How does a small protein hold on to a surface where greasy side chains, charges and bare backbone lie side by side? That was the problem posed by our target, a Streptomyces plasmid stabilization system protein. Its site combined a helix bearing both leucines and acidic residues with neighboring strands and glycine-rich loops.

Here is the target sequence: MSDAWRWEYDPDEAHVVAGLPSHVLGEVERLAHELVDLADLGVDVTDIGKGPQPGVPGGLRRLGIGGDGWLYFLAMPRLRLLVVTRVIPPFEDL

And here is the starting design, an 84-residue minibinder: QVYHGNLDIKFDEDGKGKDPNGLIVIVPFSLLTLELKITAKDGNITITITVIDNNDGGRSEHVFKFKTAKEAEEFLAKIKKKAQ

A model of the two together, with the target as the first chain:
């Protein structure tokens, strides 16, 4: 079926995650995979994480990684696509 | 009743009301946790999934309604497969 969600880096992997430690990259990819799995179940992933306005779904959203790092993503339900646009590694990994 | 990771739940197809109404199931993913609350009435099954950010406890609630036990059981099986 062509109705499965997928995720990718936007604009590409090098721009988003170049230079990050492998354990940070592993957490990013694991979280992106979990979001896609939730989307495939019908969970509204535009409502997961923190967006531009508290309590408002949609837009560029973020989820925490490693305590004080962040994964930024945009979900596009029409395309069944989730894009990871920015990663801020935890402070101990800078 | 609260279960951890056990999604082998069967619903009463006859609608006698002995389904696992009020059951709460905790499904840990690696970086997120799902809290499923299952209610059943008049042959309809509602599964409410609370998605919990393990990092800061942030929550979002997602409601799923099923007209048959088979549909609800199939949905739980999909969650179980994703959680493995």
């Amino acid at each position: 079926m062509s109705d499965a969600w997928r995720w990718e880096y936007d604009p590409d992997e090098a721009h988003v995650v170049a230079g990050l430690p492998s354990h940070v990259l592993g957490e990013v990819e694991r979280l992106a995979h979990e979001l896609v799995d939730l989307a495939d179940l019908g969970v509204d992933v535009t409502d997961i994480g923190k967006g531009p306005q508290p309590g408002v779904p949609g837009g560029l959203r973020r989820l925490g990684i490693g305590g004080d790092g962040w994964l930024y993503f945009l979900a596009m339900p029409r395309l069944r696509l989730l894009v990871v646009t920015r990663v801020i590694p935890p402070f101990e990994d800078l | 009743q609260v279960y951890h990771g056990n999604l082998d739940i069967k619903f009463d197809e006859d609608g006698k009301g002995k389904d696992p109404n009020g059951l709460i199931v905790i499904v840990p993913f690696s970086l997120l946790t799902l809290e499923l609350k299952i209610t059943a009435k008049d042959g309809n099954i509602t599964i409410t999934i609370t998605v919990i950010d393990n990092n800061d406890g942030g929550r979002s609630e997602h409601v799923f309604k099923f007209k048959t036990a088979k549909e609800a059981e199939e949905f739980l099986a999909k969650i179980k497969k994703k959680a493995q």

The binder met this site with several strands, their loops and a helix. Each variant made one change to the best design so far and was compared with it. All the complexes were modeled, so structures and binding outcomes alike were predictions rather than measurements.

## Variant 1: G58D

We begin with G58D, and the predicted verdict was a gain in binding. As a glycine, this position in the binder's fifth strand had no steady contact with the target. The aspartate formed a salt bridge with target K50, already the partner of binder D56 in the starting design. A second negative charge near that lysine probably explained the benefit, and G58D was carried forward.

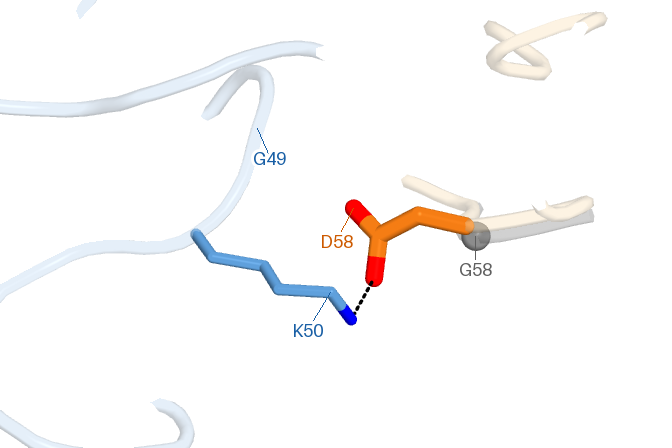
G58D beside target G49 and K50, with the old residue in gray, the new one in orange and the target's residues in blue. The close-ups each come from a single predicted structure, whose polar contacts are dashed; the text counts only contacts that most of the models share.

## Variant 2: F64N

With F64N, computed affinity fell far below that of the best design so far. The phenylalanine, also in the fifth strand, had rested against target loop residues G42 and V43, whereas the smaller, polar asparagine found no lasting partner. Binder D53, N55 and S60 lost contacts too, suggesting that the disturbance spread along the interface.

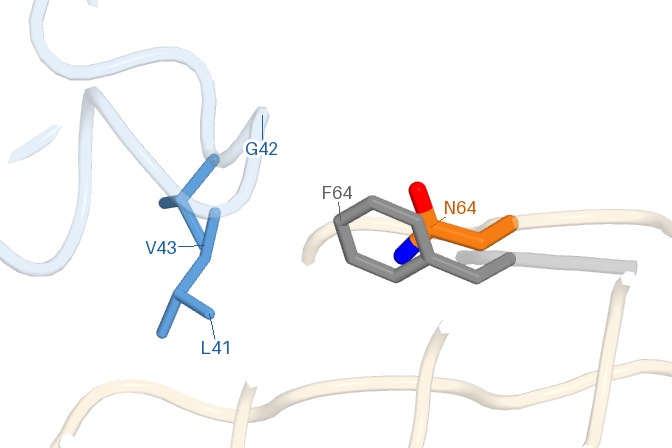
F64N with target L41, G42 and V43.

## Variant 3: F75W

For the F75W variant, binding was expected to be weaker. F75, on the binder's helix, only grazed target L41, and tryptophan made a hydrogen bond to that residue's backbone. The contacts did not explain the decline, though the larger ring may have been awkward to accommodate.

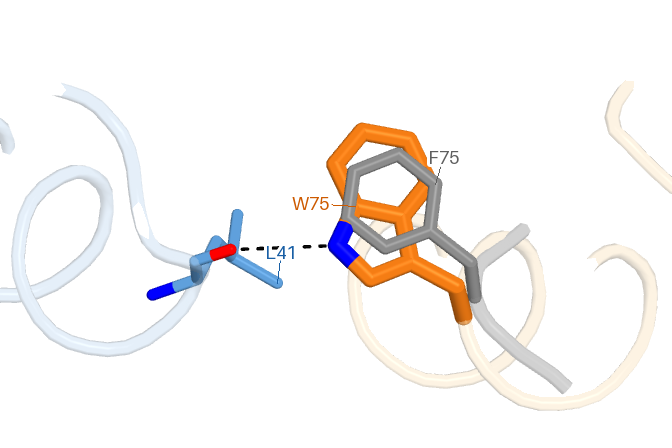
F75W next to target L41.

## Variant 4: L32Y

Were the binder to take on L32Y, the predicted result would be a loss in affinity. This third-strand leucine had packed against target L31 and L63. Tyrosine lay against target E34 and L38 instead, with a hydrogen bond to the E34 backbone. Binder S30 gained a hydrogen bond to target R30, but binder F29, L31 and D53 each lost packing. Leucine seemed the better fit for this nonpolar patch.

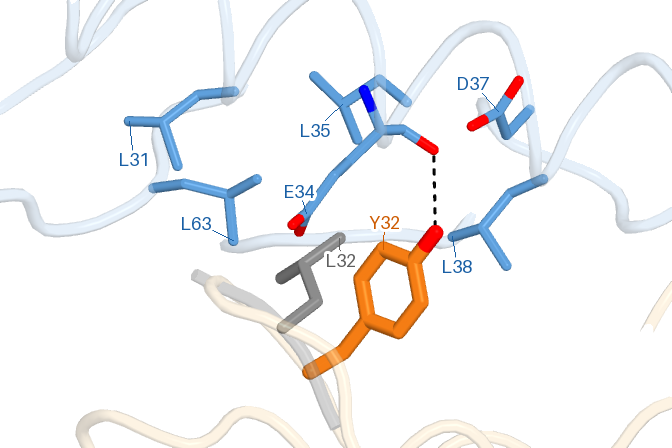
L32Y among target L31, E34, L38 and L63.

## Variant 5: V51W

Checked in silico, V51W looked like a severe downgrade. The valine, in the binder's fourth strand, had sat against target L38 and I48. With tryptophan, the binder could not be placed on the target with any confidence, so there were no new contacts to interpret. Most likely, the space that suited a valine could not hold an indole ring.

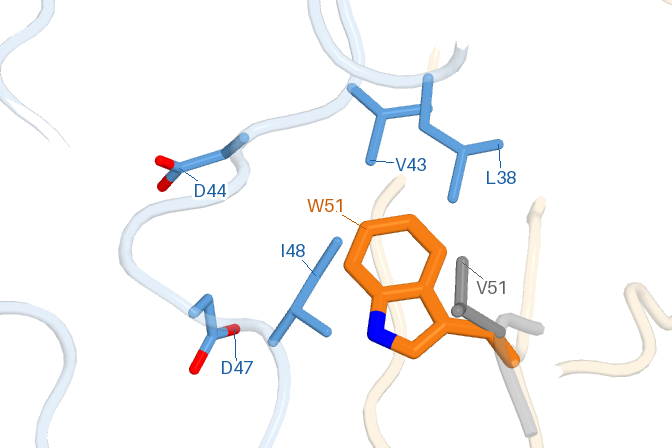
V51W with target L38, V43, D44, D47 and I48.

## Variant 6: F29I

F29I was worth a look because it impaired modeled binding. From the binder's second strand, phenylalanine reached both E34 and L38 on the target helix, while isoleucine reached only E34. Both side chains are hydrophobic, so the difference probably lay in the reach and shape of the ring.

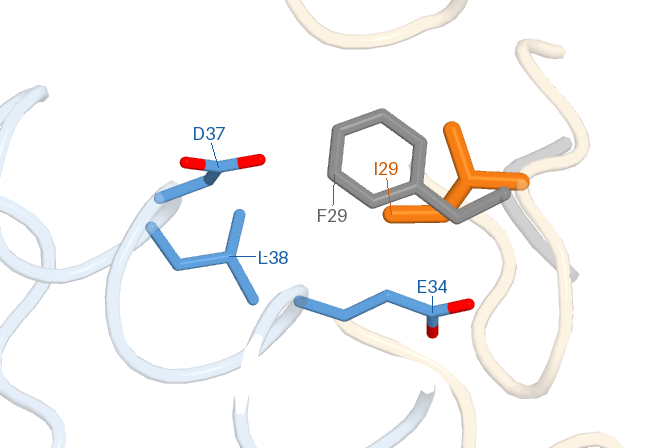
F29I facing target E34, D37 and L38.

## Variant 7: F64W

On F64W, the computed verdict was a large loss. Tryptophan lay against target G42 and V43 just as phenylalanine had, so the contacts offered no explanation. Keeping an aromatic ring and the same neighbors was no guarantee of keeping the predicted affinity.

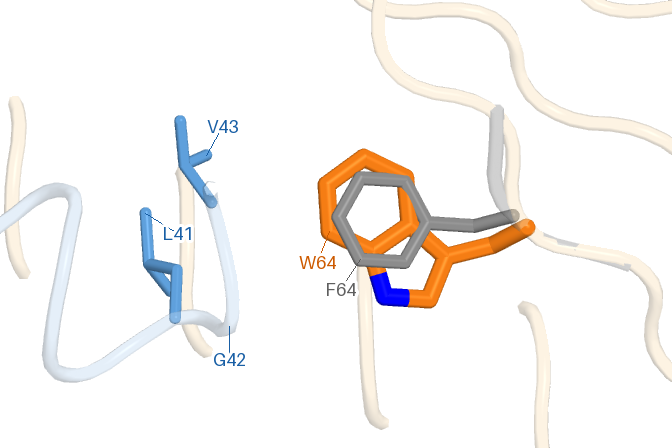
F64W alongside target L41, G42 and V43.

## Variant 8: S60V

With S60V, predicted affinity diminished. Serine and valine both touched target D47 from the binder's fifth strand. Farther off, binder D53 lost its hydrogen bond to the backbone of target G64, and binder N55 stopped packing against target G67. A branched, nonpolar group may have sat poorly beside the acid and shifted the neighboring strand and loop.

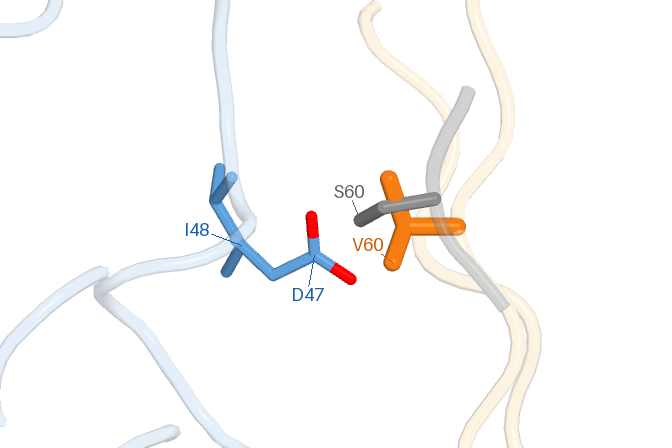
S60V near target D47 and I48.

## Variant 9: K82S

For K82S, the expectation was weaker binding than in the best design so far. This lysine on the binder's helix had formed salt bridges with target D37 and D40 while leaning on D37 and L41. Serine touched and hydrogen-bonded to D37, but could supply neither the charge nor the length. Some new packing appeared elsewhere, while binder L31 and L32 lost their backbone hydrogen bonds to target E34.

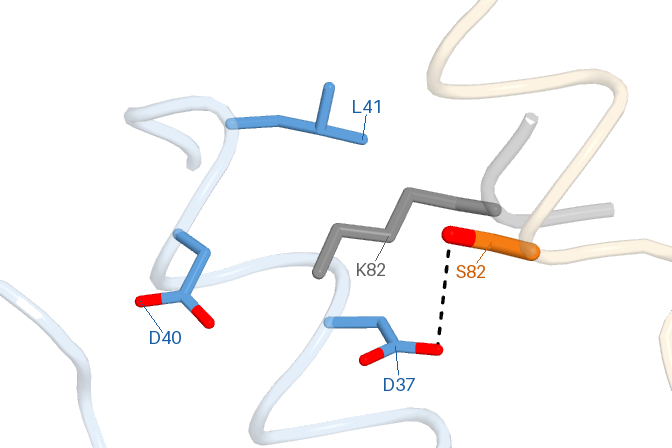
K82S opposite target D37, D40 and L41.

## Variant 10: D53I

If the binder took on D53I, the modeled result would be poorer binding. The fourth-strand aspartate had touched target L63 and hydrogen-bonded to the backbone of target G64. Isoleucine instead joined target L38 and I48. Binder S30 and N55 gained contacts, but binder L34 came off target L38, and binder L31 and L32 lost their backbone hydrogen bonds to target E34. The new hydrophobic packing apparently came at the expense of the existing fit.

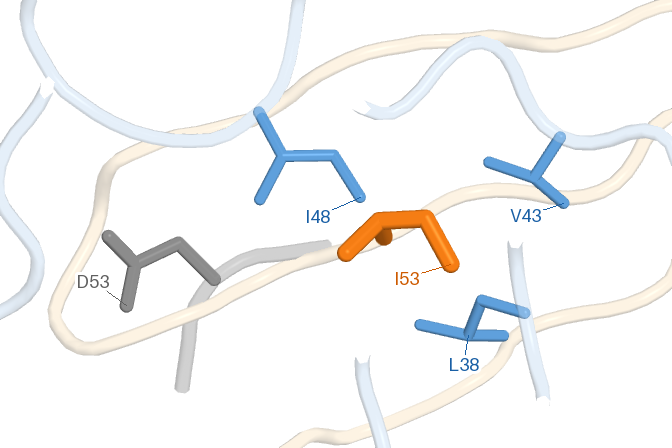
D53I with target L38, V43 and I48, the old binder superimposed on the new pose.

## Variant 11: N55L

In the computed comparison, N55L looked like a downgrade. In this binder loop, leucine preserved the asparagine's packing against target G64 and I65, but lost the contact with target G67, including a hydrogen bond to its backbone. Binder D53 also lost its bond to target G64. Exposed backbone offers polar groups that a leucine side chain cannot satisfy, which plausibly accounted for the cost.

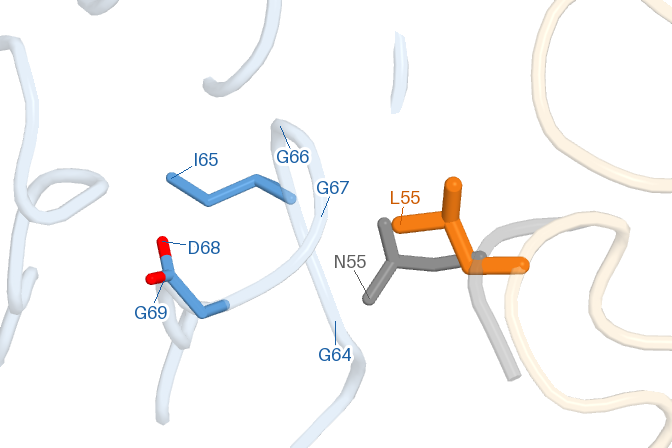
N55L beside the target segment from G64 to G69.

## Variant 12: F64I

F64I merited attention because it reduced predicted binding. Where the ring had covered target G42 and V43, isoleucine merely brushed target L41 and G42. Binder H62 replaced S60 against target D47, and binder F29 slipped off target L38. Hydrophobicity alone did not seem to be enough at this position.

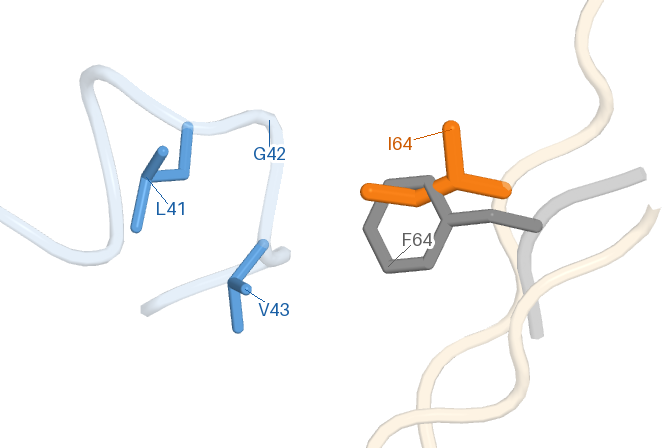
F64I near target L41, G42 and V43.

## Variant 13: F64S

Next came F64S, and the modeled verdict was a loss. Serine gave up the packing against target G42 and V43 and made no stable contact in return. Binder L31 picked up target R30, apparently too little to compensate. The contacts did not settle why serine cost less than tryptophan had.

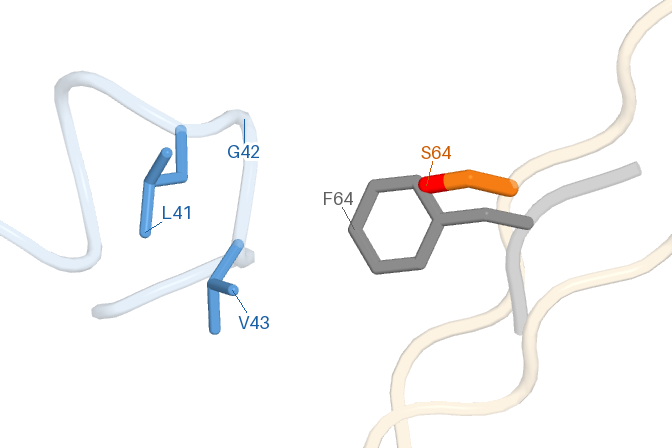
F64S shown with target L41, G42 and V43.

## Variant 14: D53S

With D53S, predicted affinity improved over the best design so far. Serine only skimmed target L63 and G64, giving up the aspartate's hydrogen bond, but binder N55 and D56 both now bonded to the G64 backbone, and D56 packed against it too. In exchange, N55 let go of target G67, and binder S60 left target D47.

Since isoleucine had also removed the charge and fared worse, a small polar residue may have helped by letting the adjoining loop settle against the target. D53S was carried forward with G58D.

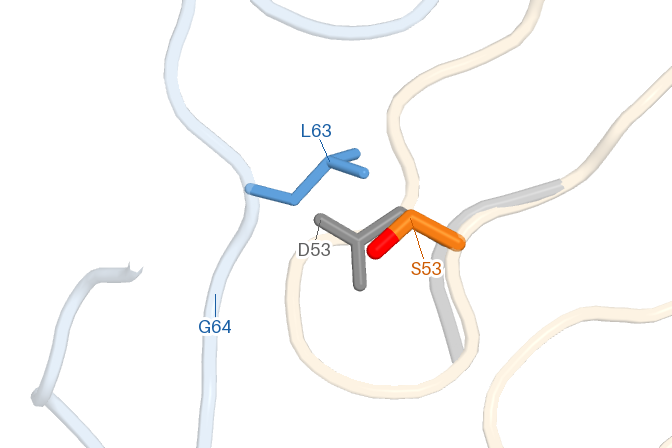
D53S beside target L63 and G64.

## Variant 15: F64R

For the F64R variant, expected binding was on par with the best design so far. Arginine traded the packing against target G42 and V43 for a hydrogen bond to the backbone of target L41. Binder L32 gained packing with target E34 and binder N55 a hydrogen bond to target E27, while binder F29 lost target L38. These exchanges may have balanced out, although this background contained D53S, unlike the earlier tests here. F64 stayed.

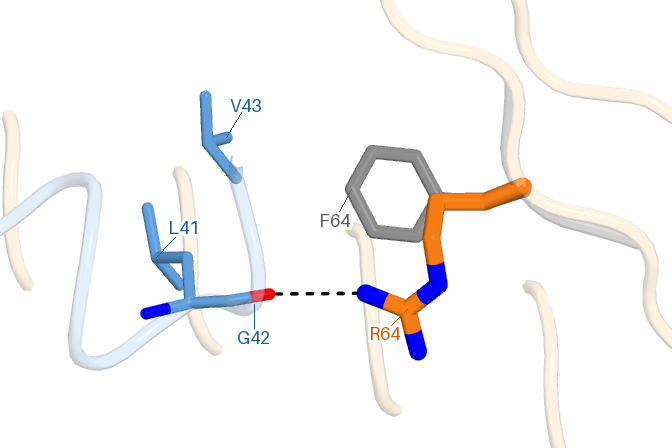
F64R next to target L41, G42 and V43.

## Variant 16: K78E

Were the binder to adopt K78E, predicted binding would be essentially unchanged. Lysine and glutamate each made only glancing contact with target L41 from the binder's helix. The position was probably too peripheral for even a charge reversal to matter, and the change was not kept.

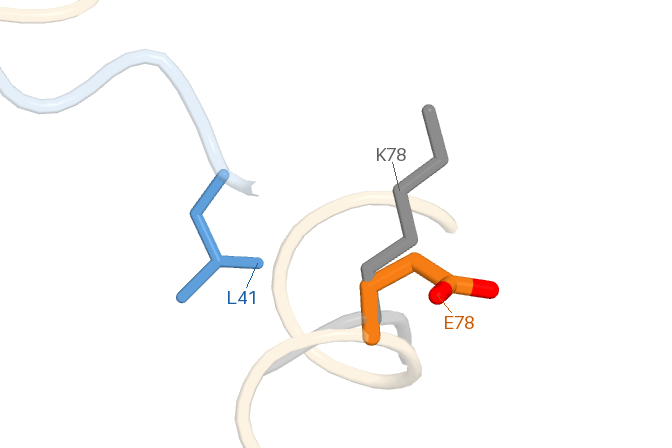
K78E near target L41.

## Variant 17: D58E

Examined in silico, D58E looked like a wash. By now, binder D58 touched target G49 and hydrogen-bonded to its backbone, besides forming the salt bridge with target K50. The longer glutamate packed against both without either polar interaction. Binder D56 also lost its bridge to K50, while binder S60 regained target D47. Why those losses cost so little was unclear, and D58 was retained.

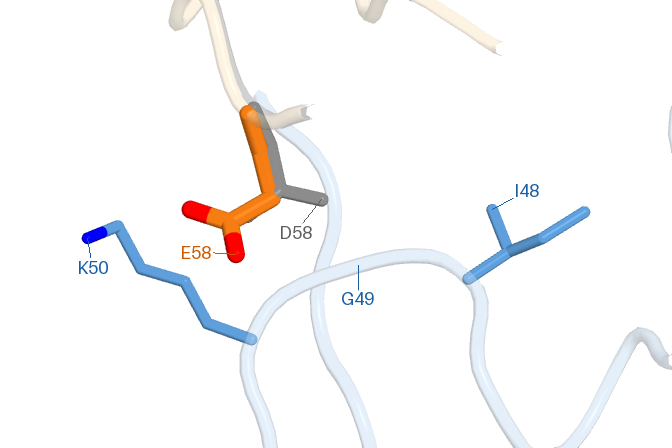
D58E with target I48, G49 and K50.

## Variant 18: S30G

S30G was worth a look because it improved predicted binding. In this binder loop, serine had made a backbone hydrogen bond to target E34, which glycine hardly touched. Binder L32 lost its own backbone bond to E34, while binder F29 gained packing against target D37. Glycine's freer backbone may have let the neighboring ring lie better along the target helix, though the contacts alone did not establish that. The change was kept.

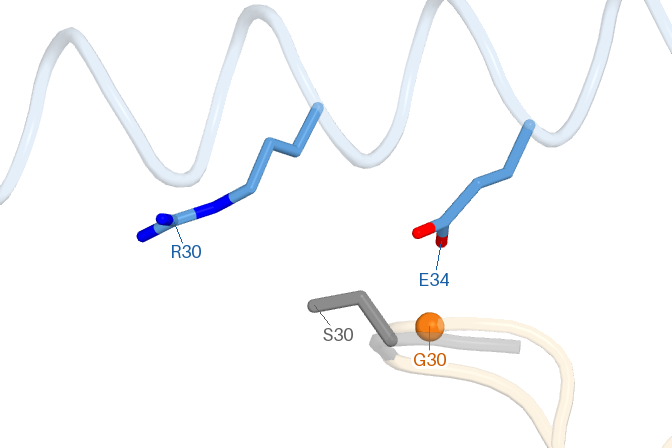
S30G beside target R30 and E34.

## The design and the site

The best design overall carried S30G/D53S/G58D. It was predicted to bind far better than the start, and its interface was modeled with confidence.

Here is its sequence: QVYHGNLDIKFDEDGKGKDPNGLIVIVPFGLLTLELKITAKDGNITITITVISNNDGDRSEHVFKFKTAKEAEEFLAKIKKKAQ

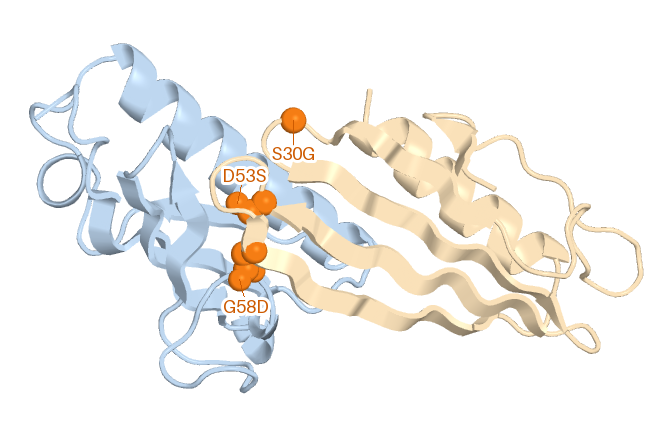
The whole complex, with the target in pale blue, the binder in pale orange and S30G/D53S/G58D marked as orange spheres.

So what did this target want from a binder? The predictions favored closely fitted nonpolar side chains along its helix: a phenylalanine at binder position 29, a leucine at 32 and a compact valine at 51. Binder L31, L34, F75 and I79 completed that surface, and H62 lay against target V43 and D44. At binder position 64, they favored phenylalanine against target G42 and V43, with arginine the only replacement tried that held level.

Around that surface, they favored complementary charges, with binder K82 facing target D37 and D40, and an acid at position 58 joining binder D56 near target K50. The target's backbone around G64 was served by the polar side chains of binder N55 and D56. Small residues were preferred at binder positions 30 and 53, where glycine and serine seemed to help their neighbors make contact.

The predictions argued against tryptophan at binder positions 51, 64 and 75, tyrosine at 32, trimming F29, F64 or K82, and the nonpolar replacements tried at 53, 55 and 60. Overall, they favored preserving the hydrophobic fit, matching the charges beside it and leaving the loops room to settle.